The target is a DUF7041 domain-containing protein from Araneoidea, and the sequence used here may be just one domain of it.

Target sequence: MPIYNRADPALWFIMCECTFASSCLKLITESVTKFNYAVSGLPPEIASLVRNILTNPDKTDPYNHLKAGLLNRSSES

The binder is a 91-residue helical miniprotein.

Starting binder: SQQMLQALKQFYRVLQKGLKAYKHVRKMKQDGDPEADAHIRAQLRLARKVRRYVRRYIRRNPNLSPAERRILARIQRINRRIVRKYARLLN

The site runs from the target's N-terminal loop (M1 to D8), along a helical face (L11 to S22), into the next loop (S23 to L27), with target K67 nearby. Every structure and every change in binding described here is computed, not measured. Each round edits the current lead, which at first is the starting binder, and all edits refer to binder positions.

Q: Is Q10E+H24R+H39R predicted to make the binder bind the target better?

A: Yes, predicted binding goes up, and this becomes the current lead. On helix 2, H39 only rested against target L27, whereas the longer R39 also reaches target K26 and hydrogen-bonds to the backbone of target S23 and L25. Binder E35 gains a backbone bond to target L27. On helix 1, R24 keeps histidine's bond to target C24, E10 keeps target M15 but loses P2 and I3, and binder G18 loses its bond to target S22. A firmer hold on the loop may explain the gain, though no edit is isolated.

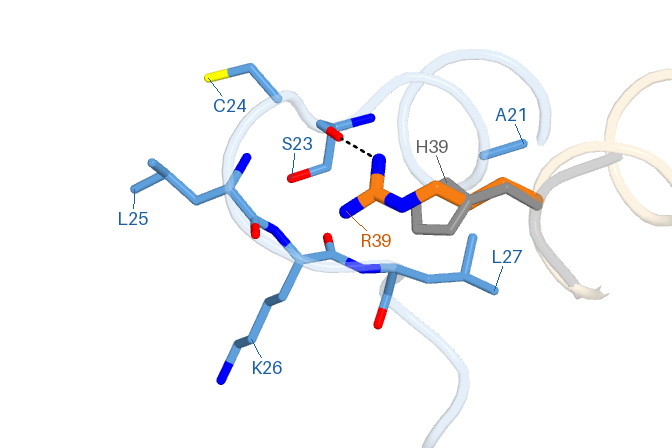
H39R beside target S23 to L27, with the old side chain gray, the new one orange and target residues blue. Each close-up shows one of several predicted models, with close polar atoms joined by dashes; some don't hold up in repeat predictions, and the text doesn't count them.

Q: Would swapping the current lead for A7V+A38K+V50L improve predicted binding?

A: No, it is a large setback, and the binder can no longer be placed reliably. Binder A7 lay against target N5, while A38 grazed target L27 and V50 grazed target I14 and C18. All three side chains grow, so crowding is plausible, but the cause is unresolved.

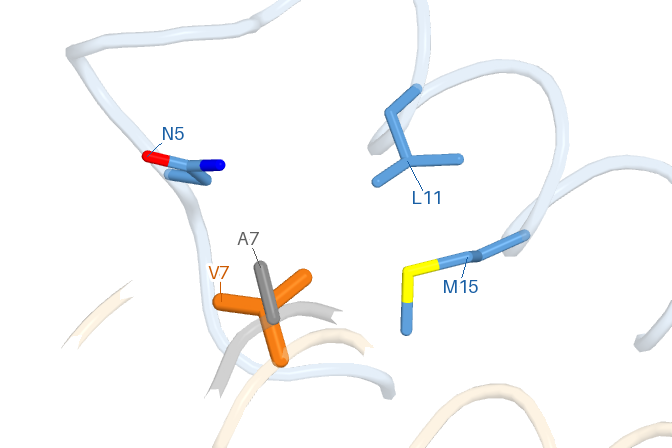
A7V with target N5, L11 and M15.

Q: Does R24Y+R39T leave predicted binding unchanged?

A: No, it falls sharply, and no convincing complex emerges. Both arginines donated hydrogen bonds to the backbone of the target's S23 to L27 loop. Tyrosine is more rigid and threonine much shorter, so they probably cannot reproduce that hold.

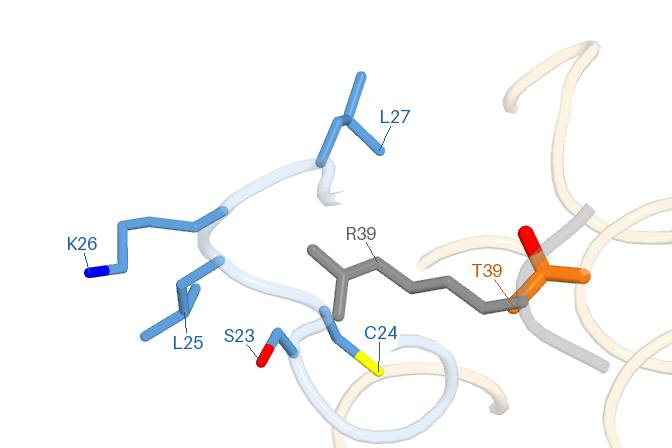
R39T with target S23 to L27.

Q: Is E35D+R39D expected to strengthen binding?

A: No, predicted binding is far worse, with no dependable docking. Binder E35 bonded to the backbone of target L27, and R39 to that of target S23 and L25. Aspartate shortens both side chains, and at 39 it replaces a hydrogen-bond donor with an acceptor, a likely mismatch for backbone carbonyls.

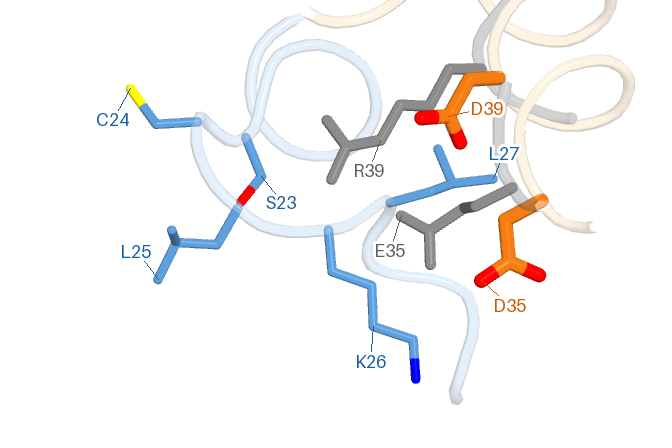
R39D and E35D with target S23 to L27.

Q: Would Q3E be a predicted improvement on the current lead?

A: No, it is a lateral change and is not kept. Near the start of helix 1, Q3 bonded through its backbone to target N5. E3 bonds to the backbone of target R6 instead and still touches target A7, apparently an even trade.

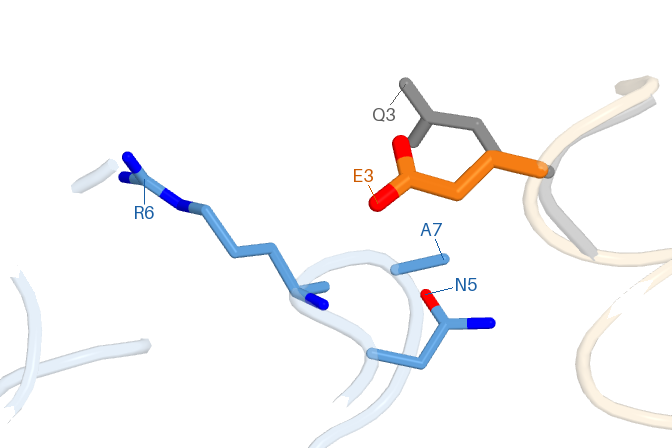
Q3E with target N5, R6 and A7.

Q: Does modelled binding stay the same with Q3L+E35I+Y53K?

A: No, it drops steeply, and the binder's placement becomes uncertain. Q3 and E35 were bonded to target N5 and L27. Binder Y53, on helix 2, hydrogen-bonded to target D8 while covering target L11 and I14. Lysine could pair with D8 but lacks the broad ring, which may be part of the loss.

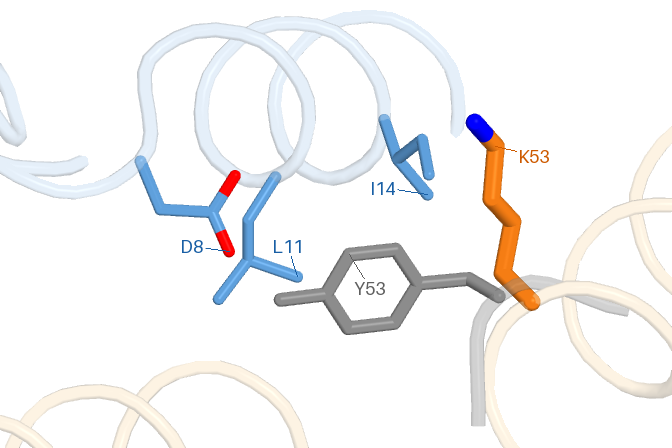
Y53K with target D8, L11 and I14.

Q: Does Q3Y+F11V+L46W give better predicted binding?

A: No, it is much worse, with no trustworthy binding arrangement. Binder F11 covered target L11, I14 and M15, and L46 lay on target E17 and C18. Valine may leave a hollow and tryptophan may overfill its space, but neither effect can be separated from replacing Q3 beside target N5 and A7.

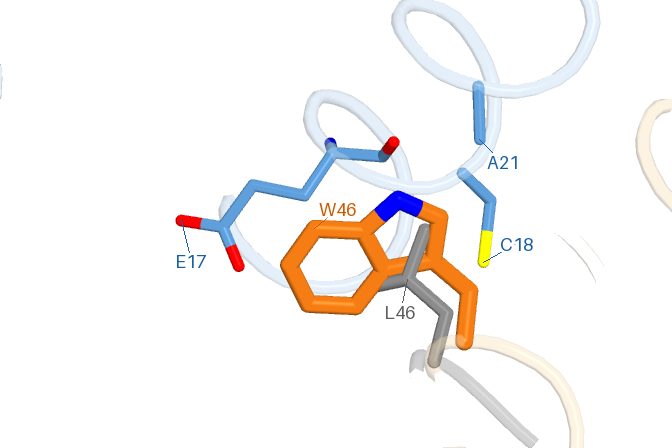
L46W with target E17, C18 and A21.

Q: Would moving to V50T improve the modelled binding?

A: No, it is a sideways step, so valine stays. V50 only brushed target I14 and C18, and the similarly shaped threonine brushes I14 alone. Such light contact seems to tolerate a hydroxyl group.

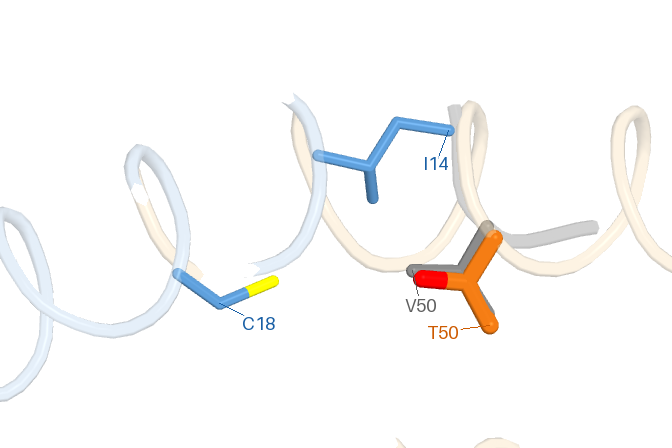
V50T with target I14 and C18.

Q: Does A7G+L8Y+E10H leave expected binding where it is?

A: No, it goes down. Y8 meets target L11 more fully than leucine did, and H10 adds target P2 to the M15 contact, but G7 loses alanine's contact with target N5. Glycine may also loosen helix 1. Whichever edit is responsible, the added contacts do not compensate.

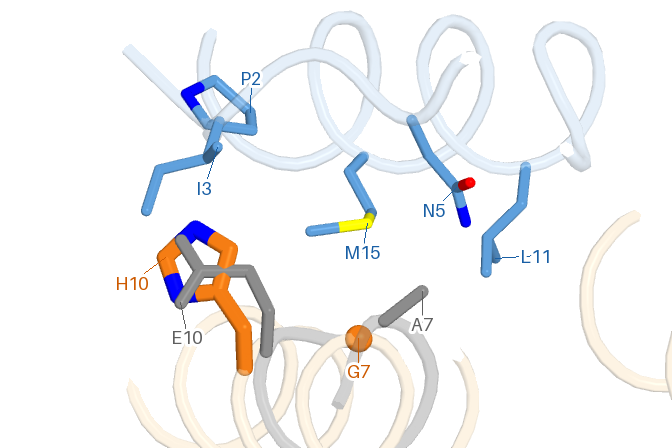
E10H and A7G with target P2, I3, N5, L11 and M15.

Q: Is the binder predicted to bind better with V14I+A21M?

A: Yes, predicted binding rises, and both helix 1 edits are carried forward. I14 keeps valine's contacts with target M15 and C18 and extends to target P2. Binder A21 hardly reached target S22, while M21 lies against target S22 and C24. Binder E10 gains target P2 and a bond to the backbone of target I3, although binder A7 eases away from target N5. The larger nonpolar side chains probably fill spare room.

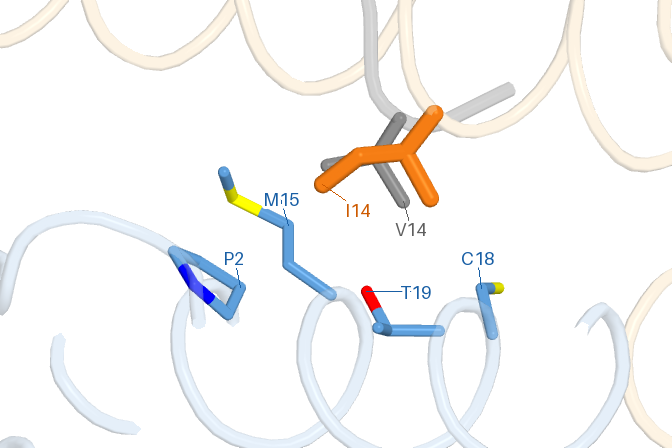
V14I with target P2, M15, C18 and T19.

Q: Would replacing the current lead with the A7S variant improve predicted binding?

A: No, the two are about level, and alanine stays. Binder A7 skims target N5, L11 and M15, and serine forms a hydrogen bond to N5. At the interface's edge, that bond may merely replace one made with water.

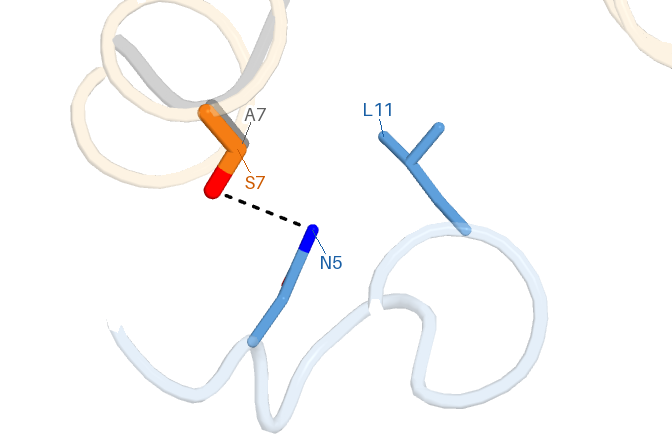
A7S with target N5 and L11.

Q: Does L46V leave computed binding unchanged?

A: No, it goes up, and this variant becomes the current lead. Valine touches target E17 and C18 just as leucine did. The gains appear elsewhere, with binder A42 settling against target L27 and E10 against target I3. A smaller side chain in helix 2 may let the binder sit closer, although the contacts at 46 do not themselves explain the result.

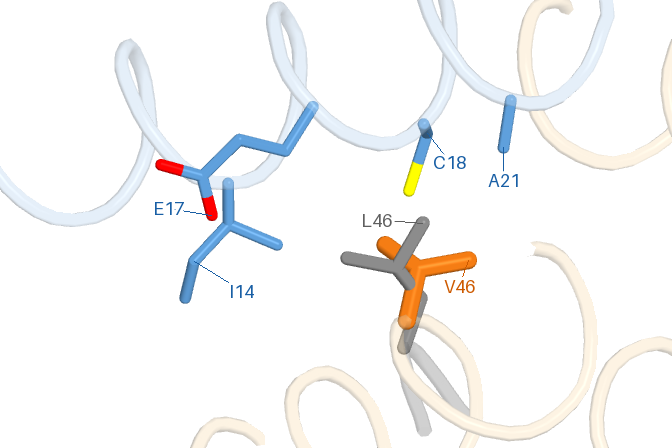
L46V with target I14, E17, C18 and A21.

Q: With V46 in place, does A7S raise predicted binding?

A: No, it stays about the same. Serine again turns a faint touch on target N5 into a hydrogen bond, without enough benefit to be adopted.

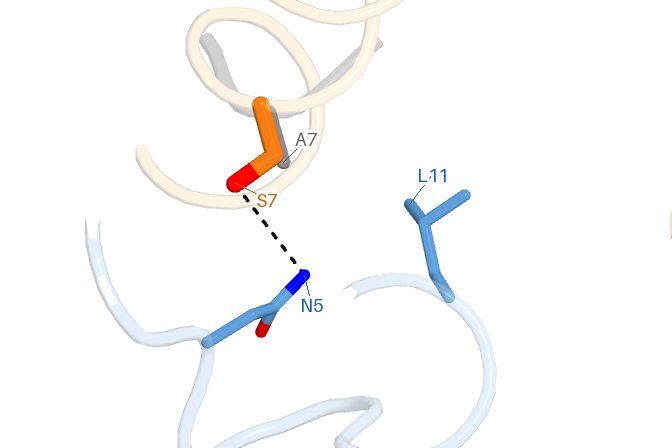
A7S beside target N5 and L11.

Q: Would I14T improve on the current lead in the predictions?

A: No, it is a setback. Binder I14 spanned target P2, M15 and C18, whereas threonine retains only M15, and binder M4 loses target L11. This single edit suggests that the largely nonpolar patch needs isoleucine's size and hydrophobic surface.

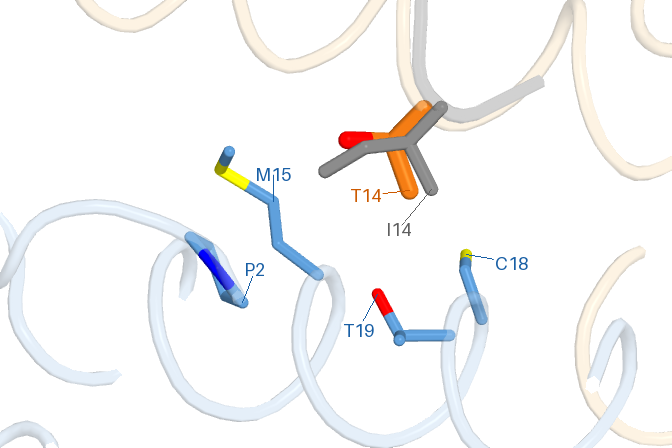
I14T with target P2, M15, C18 and T19.

Q: Does A7S+R88A leave predicted binding as it is?

A: Yes, it is essentially unchanged, and neither edit is kept. S7 bonds to target N5 as before, while binder E10 loses some contact with target I3. Position 88, on helix 3, has no lasting contact with the target as either arginine or alanine.

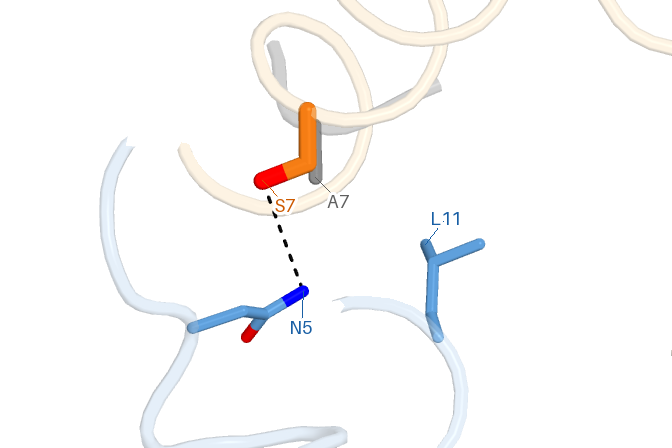
A7S near target N5 and L11.

Q: Is A7S+L8F predicted to tighten binding?

A: No, it comes out about the same, so the current lead stands. Alongside serine's bond to target N5, F8 presses on target L11, which leucine only grazed. Binder M4 loses its own contact with that residue, so one may simply substitute for the other.

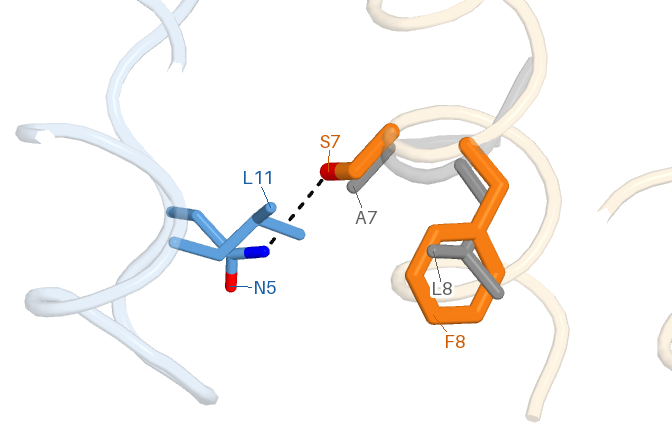
A7S and L8F with target N5 and L11.

Q: Would E10Q+R24H, which restores two starting residues, improve expected binding?

A: No, it is a step back. Q10 retains all of glutamate's contacts with target P2, I3 and M15, and binder A7 regains target N5. H24, however, loses arginine's hold on target C24. That points to position 24, with caution: histidine did reach C24 in the starting binder, and the charge at 10 changes too.

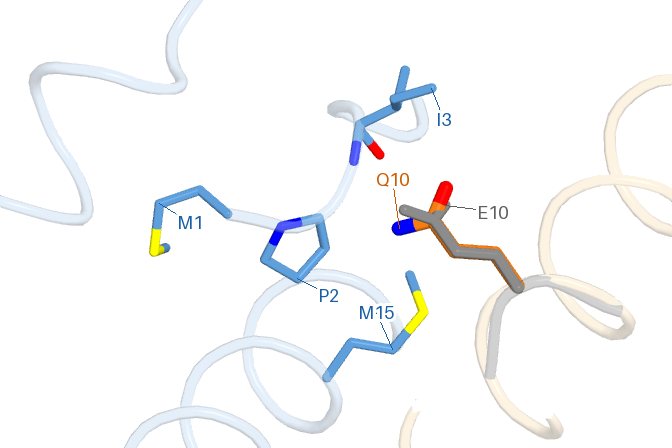
E10Q with target M1, P2, I3 and M15.

Q: Is modelled binding unaffected by R39V+K49R+Y53F?

A: No, it falls a long way. V39 gives up the backbone bond to target S23 and the contact with target L27, only grazing target C24. F53 still covers target L11 and I14 but lacks the hydroxyl that bonded to target D8. R49 keeps the salt bridge to target E17 and avoids lysine's close approach to the like-charged target K67. Binder R24 also loses its bond to target C24, and M4 and E10 lose some contact. The missing hydrogen bonds are the likeliest cause.

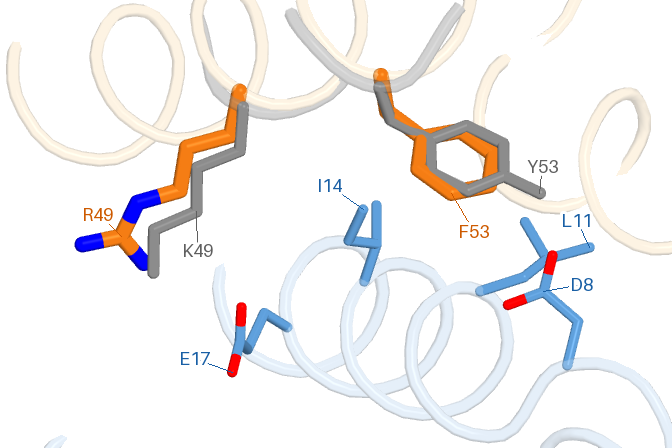
Y53F and K49R with target D8, L11, I14 and E17.

Q: Does I78L increase predicted binding?

A: No, it stays about level, and the edit is dropped. Neither side chain at this helix 3 position makes steady contact with the target. Binder E35 loses its bond to target L27 with little effect, a shift the local contacts do not explain.

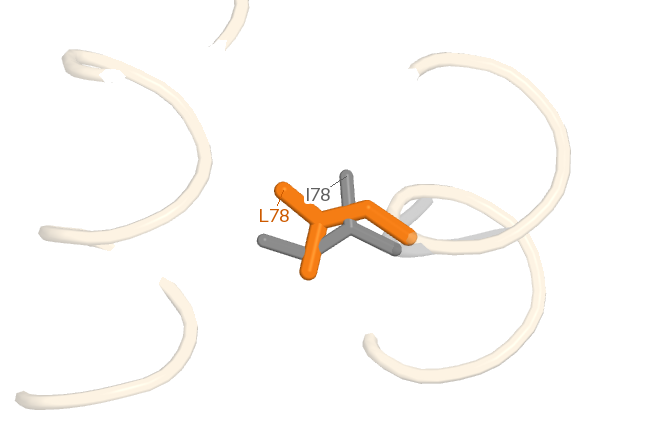
I78L, with no target residue close enough to be drawn.

The best design overall is the lead established by L46V. It carries Q10E+V14I+A21M+H24R+H39R+L46V, has a confidently modelled interface, and is predicted to bind far better than the starting binder.

Final binder: SQQMLQALKEFYRILQKGLKMYKRVRKMKQDGDPEADARIRAQLRVARKVRRYVRRYIRRNPNLSPAERRILARIQRINRRIVRKYARLLN

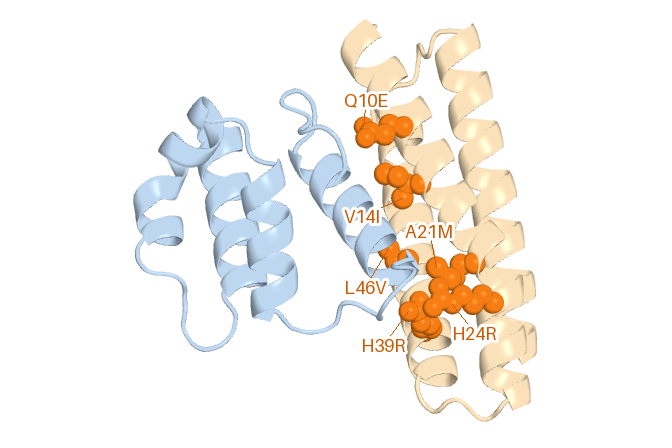
The final complex, with the target pale blue, the binder pale orange and side chains that differ from the start as orange spheres.

The predictions favor a nonpolar center flanked by hydrogen bonds, all supplied by the binder's first two helices. Binder F11 and I14 cover the patch formed by target P2, L11, I14, M15 and C18, and M21 fills in beside target S22 and C24. At binder position 46, compact valine is preferred to leucine against target E17 and C18.

Around that center, the predictions favor long hydrogen-bond donors at binder positions 24 and 39, where arginines reach the backbone of target C24 and S23. Binder Q43 bonds to target A21 and S22, K49 pairs with target E17, and Y53 offers a ring to target L11 and I14 and a hydroxyl to target D8. Binder E10 holds target I3, and E35 bonds to target L27, though that bond appears dispensable.

The clearest thing to avoid is a small polar residue at binder position 14. Variants that shorten R39, replace Y53, or combine a smaller residue at 11 with a bulkier one at 46 are all predicted to bind far worse, though each carries other edits too. Extra contacts from binder positions 7 and 8, and the edits tried on helix 3, bring no predicted gain.